The binder covered a mostly helical surface of its target, with acidic side chains spread around a few exposed aromatic ones and short loops at the edges. The target was a DUF7674 domain-containing protein, and the sequence shown may be only one domain of it. The binder was an 82-residue minibinder. Every structure and every effect on binding reported here was computed by a prediction model; none was measured in a laboratory.

Target sequence: MSTPDWFRELLEVSDVLAAEDRARIAAWQGGSGADSDEPPAEEAEDDVPPLTVRLGDLGTVTAERSAELTPEQTRQVFRILEEVMTSGSEYDGTAVATGFFEALLNAWDNGFDLRAVWDDVGPESRAYCLAWNKFGDVESPDWMR

Starting binder sequence: MKELKRLRRKAKFTLKVAKKMAKDDKYDSYFLEYAIEELEEIIEALEEGIENGEDIDISKFKAYENAVYEFSEELYLQMKNN

Predicted complex (target, then binder):
Amino acid sequence: MSTPDWFRELLEVSDVLAAEDRARIAAWQGGSGADSDEPPAEEAEDDVPPLTVRLGDLGTVTAERSAELTPEQTRQVFRILEEVMTSGSEYDGTAVATGFFEALLNAWDNGFDLRAVWDDVGPESRAYCLAWNKFGDVESPDWMR
Amino acid sequence: MKELKRLRRKAKFTLKVAKKMAKDDKYDSYFLEYAIEELEEIIEALEEGIENGEDIDISKFKAYENAVYEFSEELYLQMKNN
Repeated sequence: MSTPDWFRELLEVSDVLAAEDRARIAAWQGGSGADSDEPPAEEAEDDVPPLTVRLGDLGTVTAERSAELTPEQTRQVFRILEEVMTSGSEYDGTAVATGFFEALLNAWDNGFDLRAVWDDVGPESRAYCLAWNKFGDVESPDWMR
Repeated sequence: MKELKRLRRKAKFTLKVAKKMAKDDKYDSYFLEYAIEELEEIIEALEEGIENGEDIDISKFKAYENAVYEFSEELYLQMKNN
């Protein structure tokens, strides 16, 4: 449950990603320092959303705020995630798939131009997207293959 | 409020996948029937909060979000392994 090194690396790609993750952690804990007038339980210092939830936020931001990422930052995001999908633990790969890539596909369904970044999506990540489309009865366009 | 809408979107997609998997005998029908029932209840609660413009209690929201993502992860694992 600790934050993996690759996830910290992902947050370092862009201040946009890091800021969204911080905002979600604050909301998860009841608003930034809402408990600051009472001593926090030290056992709750790791009170953060599950990894897949945090990845879902980043997938949403990568899609909906794509103009705020440079092409190089976008490539780096997908490179880190492909390494996890290829060589990461089953837990980490599952979190990336169900969190990040599902959020990306949901954004595509809502108008995000997925084709514009598809060249940066690695082969294992692509395989997931195609499989998920098939299960959801979504036709994968030719450029996804 | 944006968090409720994001979770509703994920929950609805997860439910759609669960219902499709439930039609196929190779998947665990007992788990899928349970997941479908729970997801429908969660979606109903989220839609009520969204329609009324009301945030859901943080403890309930955490529980809903954990459940939705756990179902999503299990569905993914069943899809990957079959």

Helices 1 and 3 of the binder made the starting contacts. On helix 1, the binder's Lys10 paired with the target's Glu102 and Lys20 with Asp137, while Phe13 and Val17 lay against Trp132. On helix 3, Glu65 paired with Arg24, Tyr69 covered Thr52 and Val53, and Tyr76 sat among Thr94, Ala97, Thr98 and Tyr128. The starting design was the first running best.

The first mutant carried I58T on helix 3. Ile58 had made only slight contact with the target's Ala27 and Trp28. Predicted binding was unchanged, and the running best stayed in place. Thr58 rested against Gly31 instead, probably exchanging one minor contact for another.

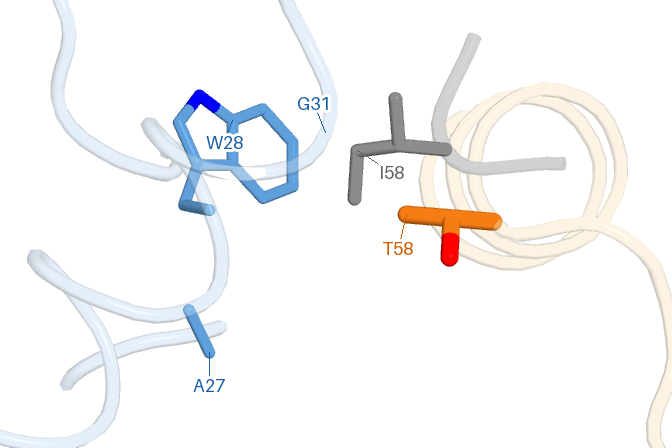
Close-up of I58T, with the old side chain in gray, the new one in orange and the target's Ala27, Trp28 and Gly31 in blue. These views use one predicted model apiece and draw its polar contacts as dashes; the discussion ignores those that don't recur across predictions.

The next mutant carried K2F, near the start of helix 1, where Lys2 had lightly touched the target's Glu20. This replacement also left predicted binding unchanged and was not kept. Phe2 found no lasting partner on the target, so little was probably lost or gained at this edge.

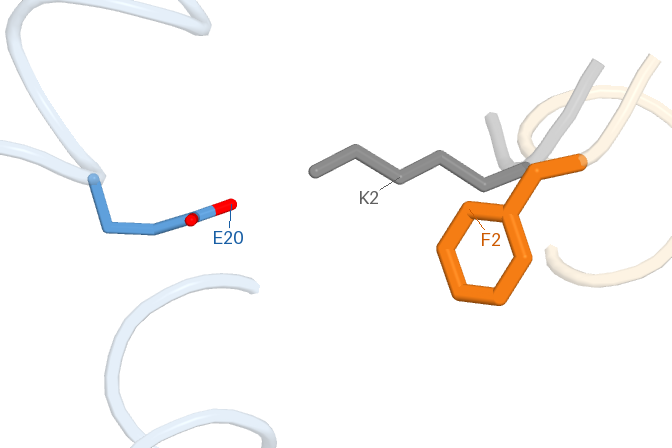
Close-up of K2F beside the target's Glu20.

Two replacements were then combined, K16N on helix 1 and E73D on helix 3. The side chain of Lys16 had hydrogen-bonded to the backbone of the target's Gly136, and Glu73 had lain against Thr52, Thr94 and Thr98. Predicted binding was reduced, so both were dropped. Asn16 held no stable contact, while Asp73 kept Thr94, gained a hydrogen bond to Thr98 and lost Thr52. Both new side chains were shorter, which may have cost reach, but the pair did not show which one mattered.

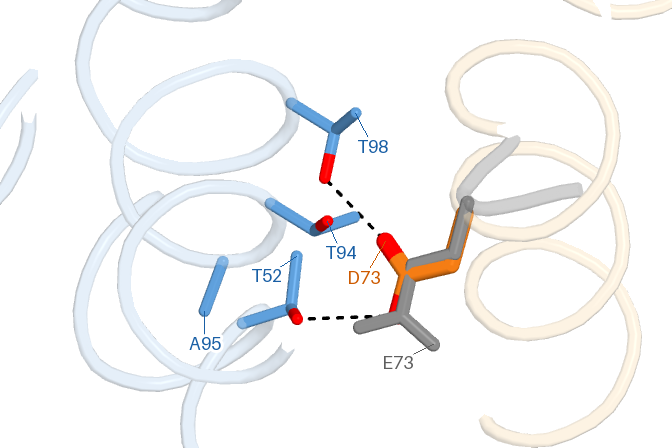
Close-up of E73D, with the target's Thr52, Thr94, Ala95 and Thr98.

The following mutant joined E3L on helix 1 to I58L on helix 3. Glu3 had only grazed the target's Arg24, and Ile58 had again made slight contact with Ala27 and Trp28. Predicted binding was greatly improved, and the double mutant became the running best. Leu3 now lay against Arg24, and Leu58 lightly reached Gln29 and Gly30 as well as its earlier neighbors. These modest contacts did not account for so large a gain, nor could it be assigned to either replacement.

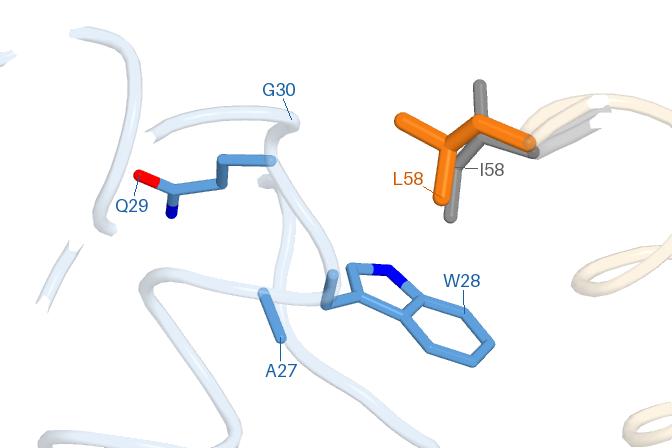
Close-up of I58L, with the target's Ala27, Trp28, Gln29 and Gly30.

N81K changed the end of helix 3, where Asn81 had brushed the target's Glu90. Although lysine could in principle pair with that acid, predicted binding was unchanged, and asparagine stayed. Lys81 made no steady contact, perhaps because a charge at this end of the helix was too loosely held to matter.

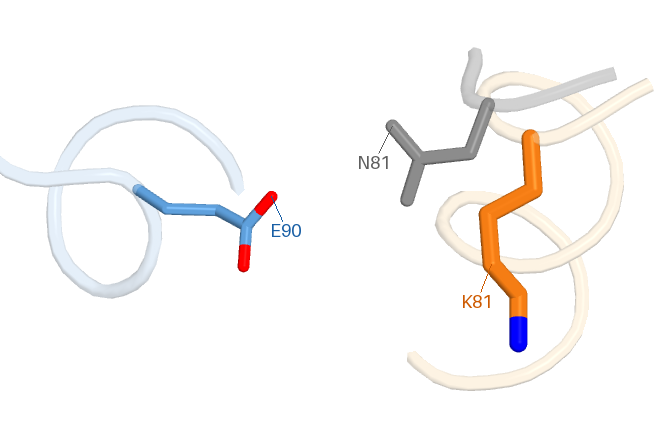
Close-up of N81K near the target's Glu90.

E73H tested helix 3 on its own. In the running best, Glu73 still lay against the target's Thr52, Thr94 and Thr98. Predicted binding was reduced, and glutamate was retained. His73 touched Tyr91 and Thr94 but lost Thr52 and Thr98, while the binder's Glu65 gained contact with Trp28. The lost threonine contacts were a likely reason.

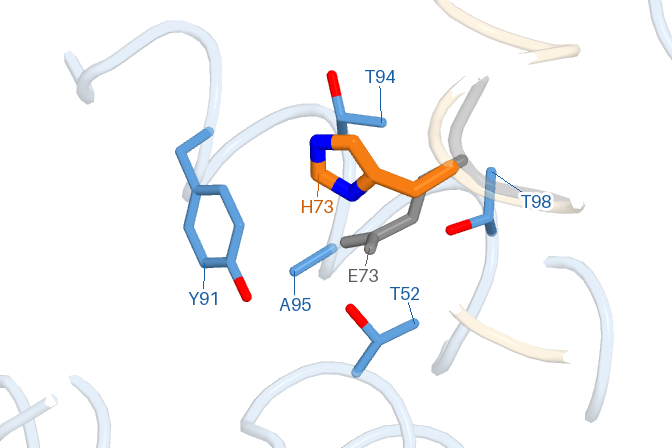
Close-up of E73H, with the target's Thr52, Tyr91, Thr94, Ala95 and Thr98.

N66I, also on helix 3, replaced a polar side chain that had made slight contact with the target's Trp28 and Pro50. Predicted binding was improved, and Ile66 was carried forward. The isoleucine lay firmly against both residues, a better match for a nonpolar side chain. Elsewhere, Phe13 exchanged Glu102 for Gly136 and Val138, and Arg6 lost its salt bridge with Glu20 while keeping the one with Asp57.

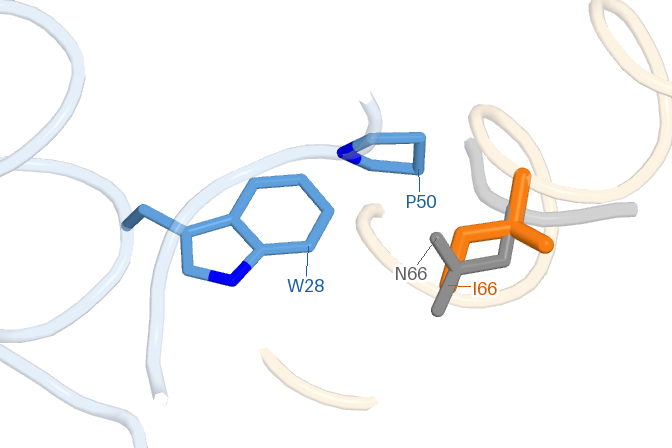
Close-up of N66I, with the target's Trp28 and Pro50.

The next mutant paired K20M on helix 1 with S72H on helix 3. Lys20 had formed a salt bridge with the target's Asp137, touched Phe135 and hydrogen-bonded to the backbone of Lys134; Ser72 had hydrogen-bonded to Glu102 and touched Thr98. Predicted binding was greatly reduced, and neither replacement was kept. Met20 retained only a faint touch on Phe135, whereas His72 lay against Thr98, Glu102 and Trp132. Loss of the lysine's charge was a plausible cause, but the two effects were not separated.

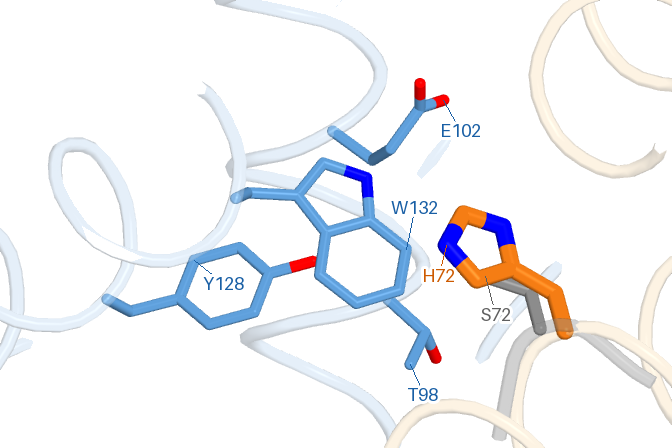
Close-up of S72H, with the target's Thr98, Glu102, Tyr128 and Trp132.

M79I altered a helix 3 side chain that had lain against the target's Trp132 and Phe135. Predicted binding was greatly reduced, and methionine remained. Ile79 still touched both aromatic residues, and the only other listed change was the loss of Phe13's contact with Val138. The contacts did not explain so large a drop; the branched side chain may simply have fitted less well.

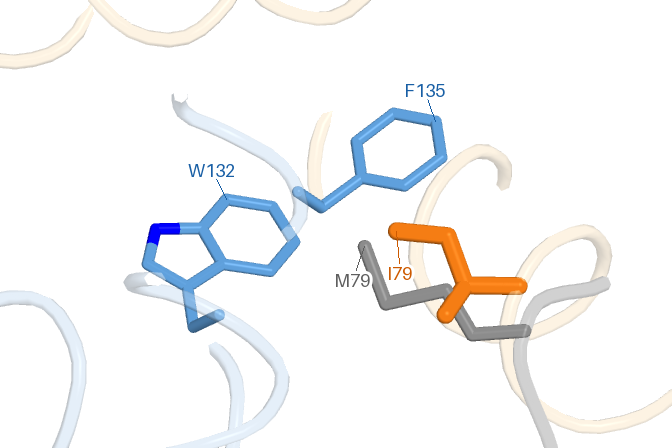
Close-up of M79I against the target's Trp132 and Phe135.

F13R put a positive charge on helix 1, where Phe13 had lain against the target's Trp132, Gly136 and Val138. Predicted binding was improved, and Arg13 entered the running best. It formed a salt bridge with Asp109, hydrogen-bonded to Asn133 and kept contact with Val138. Pairing with the acidic aspartate probably outweighed the lost aromatic contact.

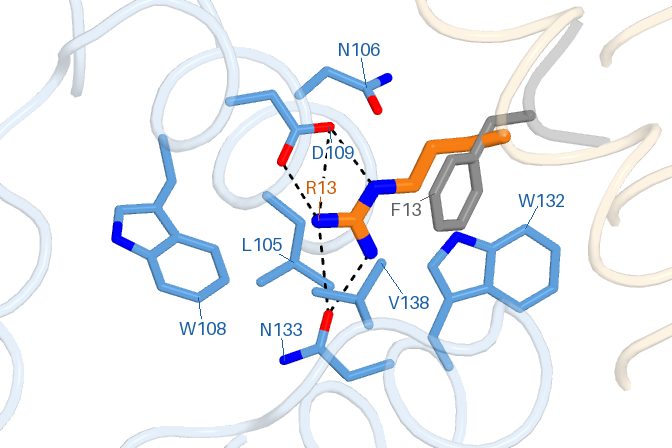
Close-up of F13R, with the target's Leu105, Asn106, Trp108, Asp109, Trp132, Asn133 and Val138.

R6N removed a helix 1 arginine that had paired with the target's Asp57 and lain against Thr60. Predicted binding was nevertheless unchanged, and Arg6 stayed. Asn6 made only slight contact with Thr60 and Glu64, but the binder's Lys2 formed a new salt bridge with Glu64, which may have offset the loss.

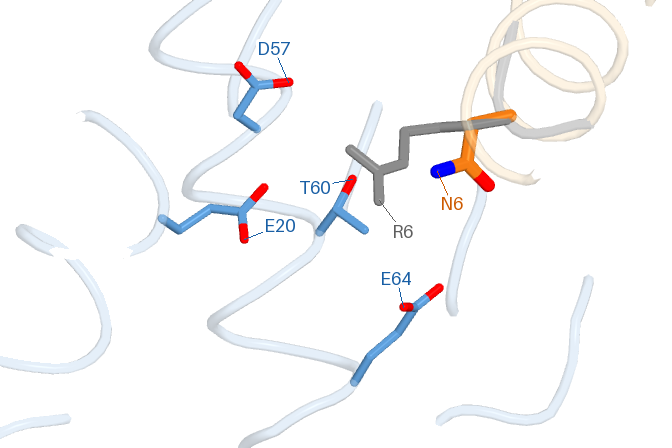
Close-up of R6N, with the target's Glu20, Asp57, Thr60 and Glu64.

L58F returned to helix 3, where Leu58 had lightly touched the target's Ala27, Trp28 and Gly30. Predicted binding was unchanged, and leucine was kept. Phe58 lay more firmly against Ala27 and Trp28, but Ile66 lost Pro50 and Arg6 came close to Arg24, a residue of like charge. These shifts may have cancelled the gain.

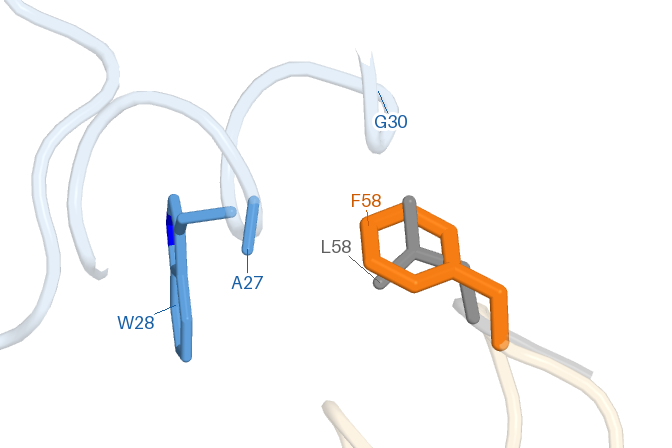
Close-up of L58F, with the target's Ala27, Trp28 and Gly30.

L3A and L75M were then tried together. Leu3 had lain against the target's Arg24, and Leu75, on helix 3, against Trp132. Predicted binding was unchanged, so the running best stood. Ala3 lost its contact, Met75 kept Trp132, and Arg6 switched its salt bridge from Asp57 to Glu64. The small Ala3 was apparently tolerated, at least alongside Met75.

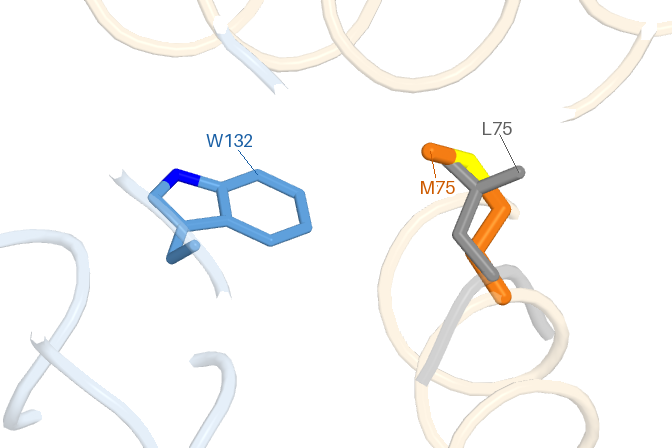
Close-up of L75M against the target's Trp132.

R13E reversed the charge at position 13, whose arginine had paired with the target's Asp109, hydrogen-bonded to Asn133 and touched Val138. Predicted binding was reduced, and arginine was retained. Glu13 only skimmed Asn106 and Trp132, while Arg9 lost Asn110 and Leu75 lost Trp132. A negative side chain near Asp109 would be expected to be unfavorable.

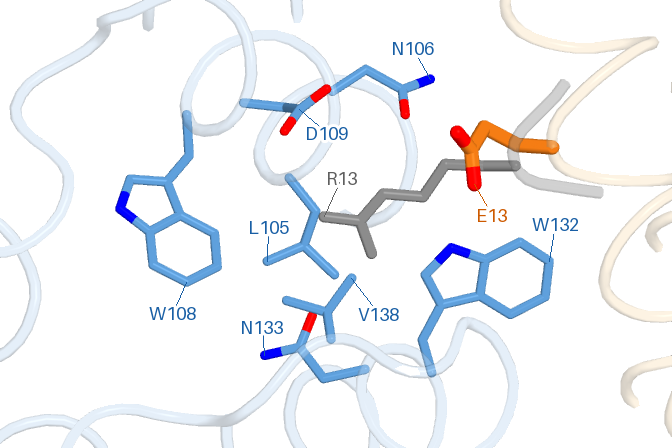
Close-up of R13E, with the target's Leu105, Asn106, Trp108, Asp109, Trp132, Asn133 and Val138.

R6K and R9K exchanged two helix 1 arginines for lysines. Arg6 had paired with the target's Asp57 and touched Thr60; Arg9 had lain against Asn106 and Asn110. Predicted binding was unchanged, and both arginines stayed. Lys6 kept Asp57 and added hydrogen bonds to Thr60 and the backbone of Gly56, while Lys9 paired with Asp109. Arg13, however, lost Asn133 and Val138 and turned to Trp132, so the gains and losses may have balanced.

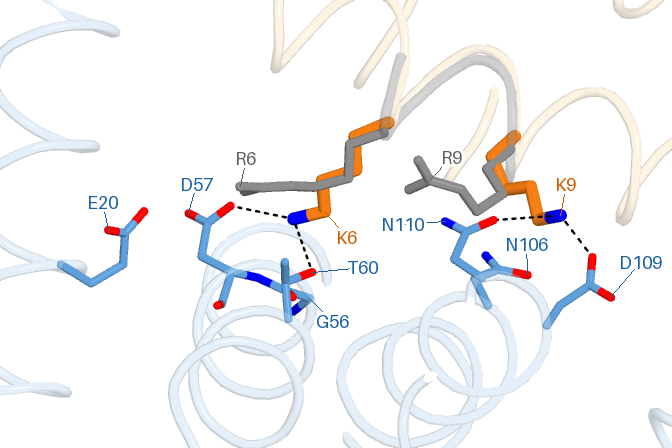
Close-up of R6K and R9K, with the target's Glu20, Gly56, Asp57, Thr60, Asn106, Asp109 and Asn110.

K62R kept the charge on a helix 3 residue that had touched the target's Trp28 and hydrogen-bonded to its backbone. Predicted binding was unchanged, and Lys62 remained. Arg62 preserved those contacts and added a salt bridge with Asp47, which may have been too exposed to add much.

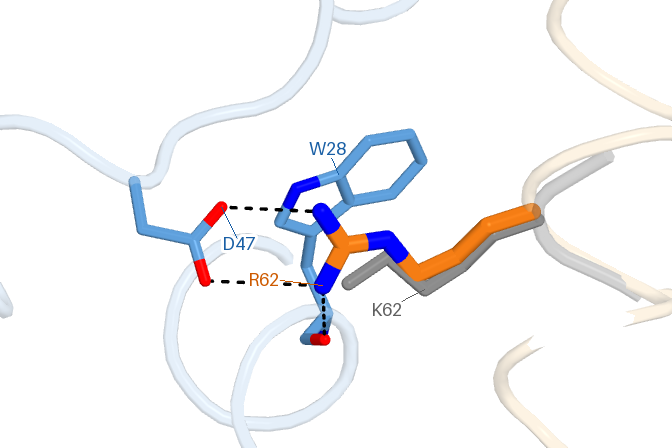
Close-up of K62R, with the target's Trp28 and Asp47.

No later mutant displaced the one that introduced F13R, which was therefore the overall best. It carried E3L, I58L, N66I and F13R, and its predicted binding was greatly improved over the starting design.

Final binder sequence: MKLLKRLRRKAKRTLKVAKKMAKDDKYDSYFLEYAIEELEEIIEALEEGIENGEDIDLSKFKAYEIAVYEFSEELYLQMKNN

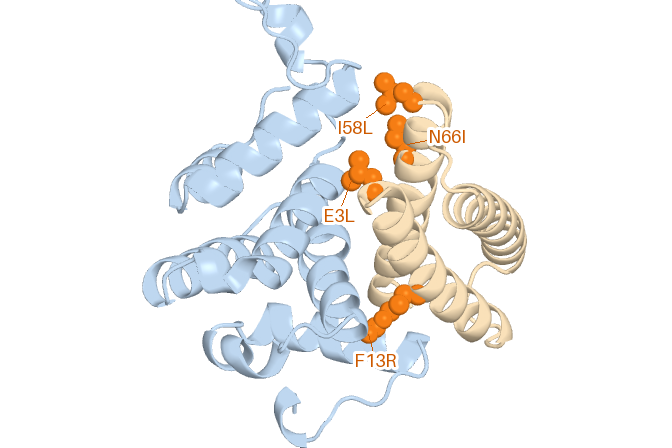
The whole final complex, with the target in pale blue, the binder in pale orange and the side chains changed from the start as orange spheres.

For this target, the predictions favored a binder that matched charge at the acidic sites and placed nonpolar side chains against the exposed aromatic ones. Position 13 called for a positive side chain near Asp109: arginine surpassed phenylalanine, and glutamate did worse. Position 66 favored a nonpolar side chain against Trp28 and Pro50. Glutamate was the best residue tried at position 73, beside Thr52, Thr94 and Thr98, although the aspartate result came with a second replacement. Methionine was preferred to isoleucine at position 79, against Trp132 and Phe135, for reasons the contacts left open. Keeping Lys20 near Asp137 and Ser72 near Glu102 was the cautious choice, since their joint replacement was costly.

Other positions were more forgiving. Position 6 tolerated asparagine, and lysine when paired with R9K; position 62 accepted either lysine or arginine. Leu3 and Leu58 arrived together with a large predicted gain, yet later changes at each had little effect, so their separate value remained uncertain. The predictions advised against placing negative charge near Asp109, giving up the contacts of Glu73, or counting on new side chains at positions 2 and 81, at the outer ends of the helices, to add binding.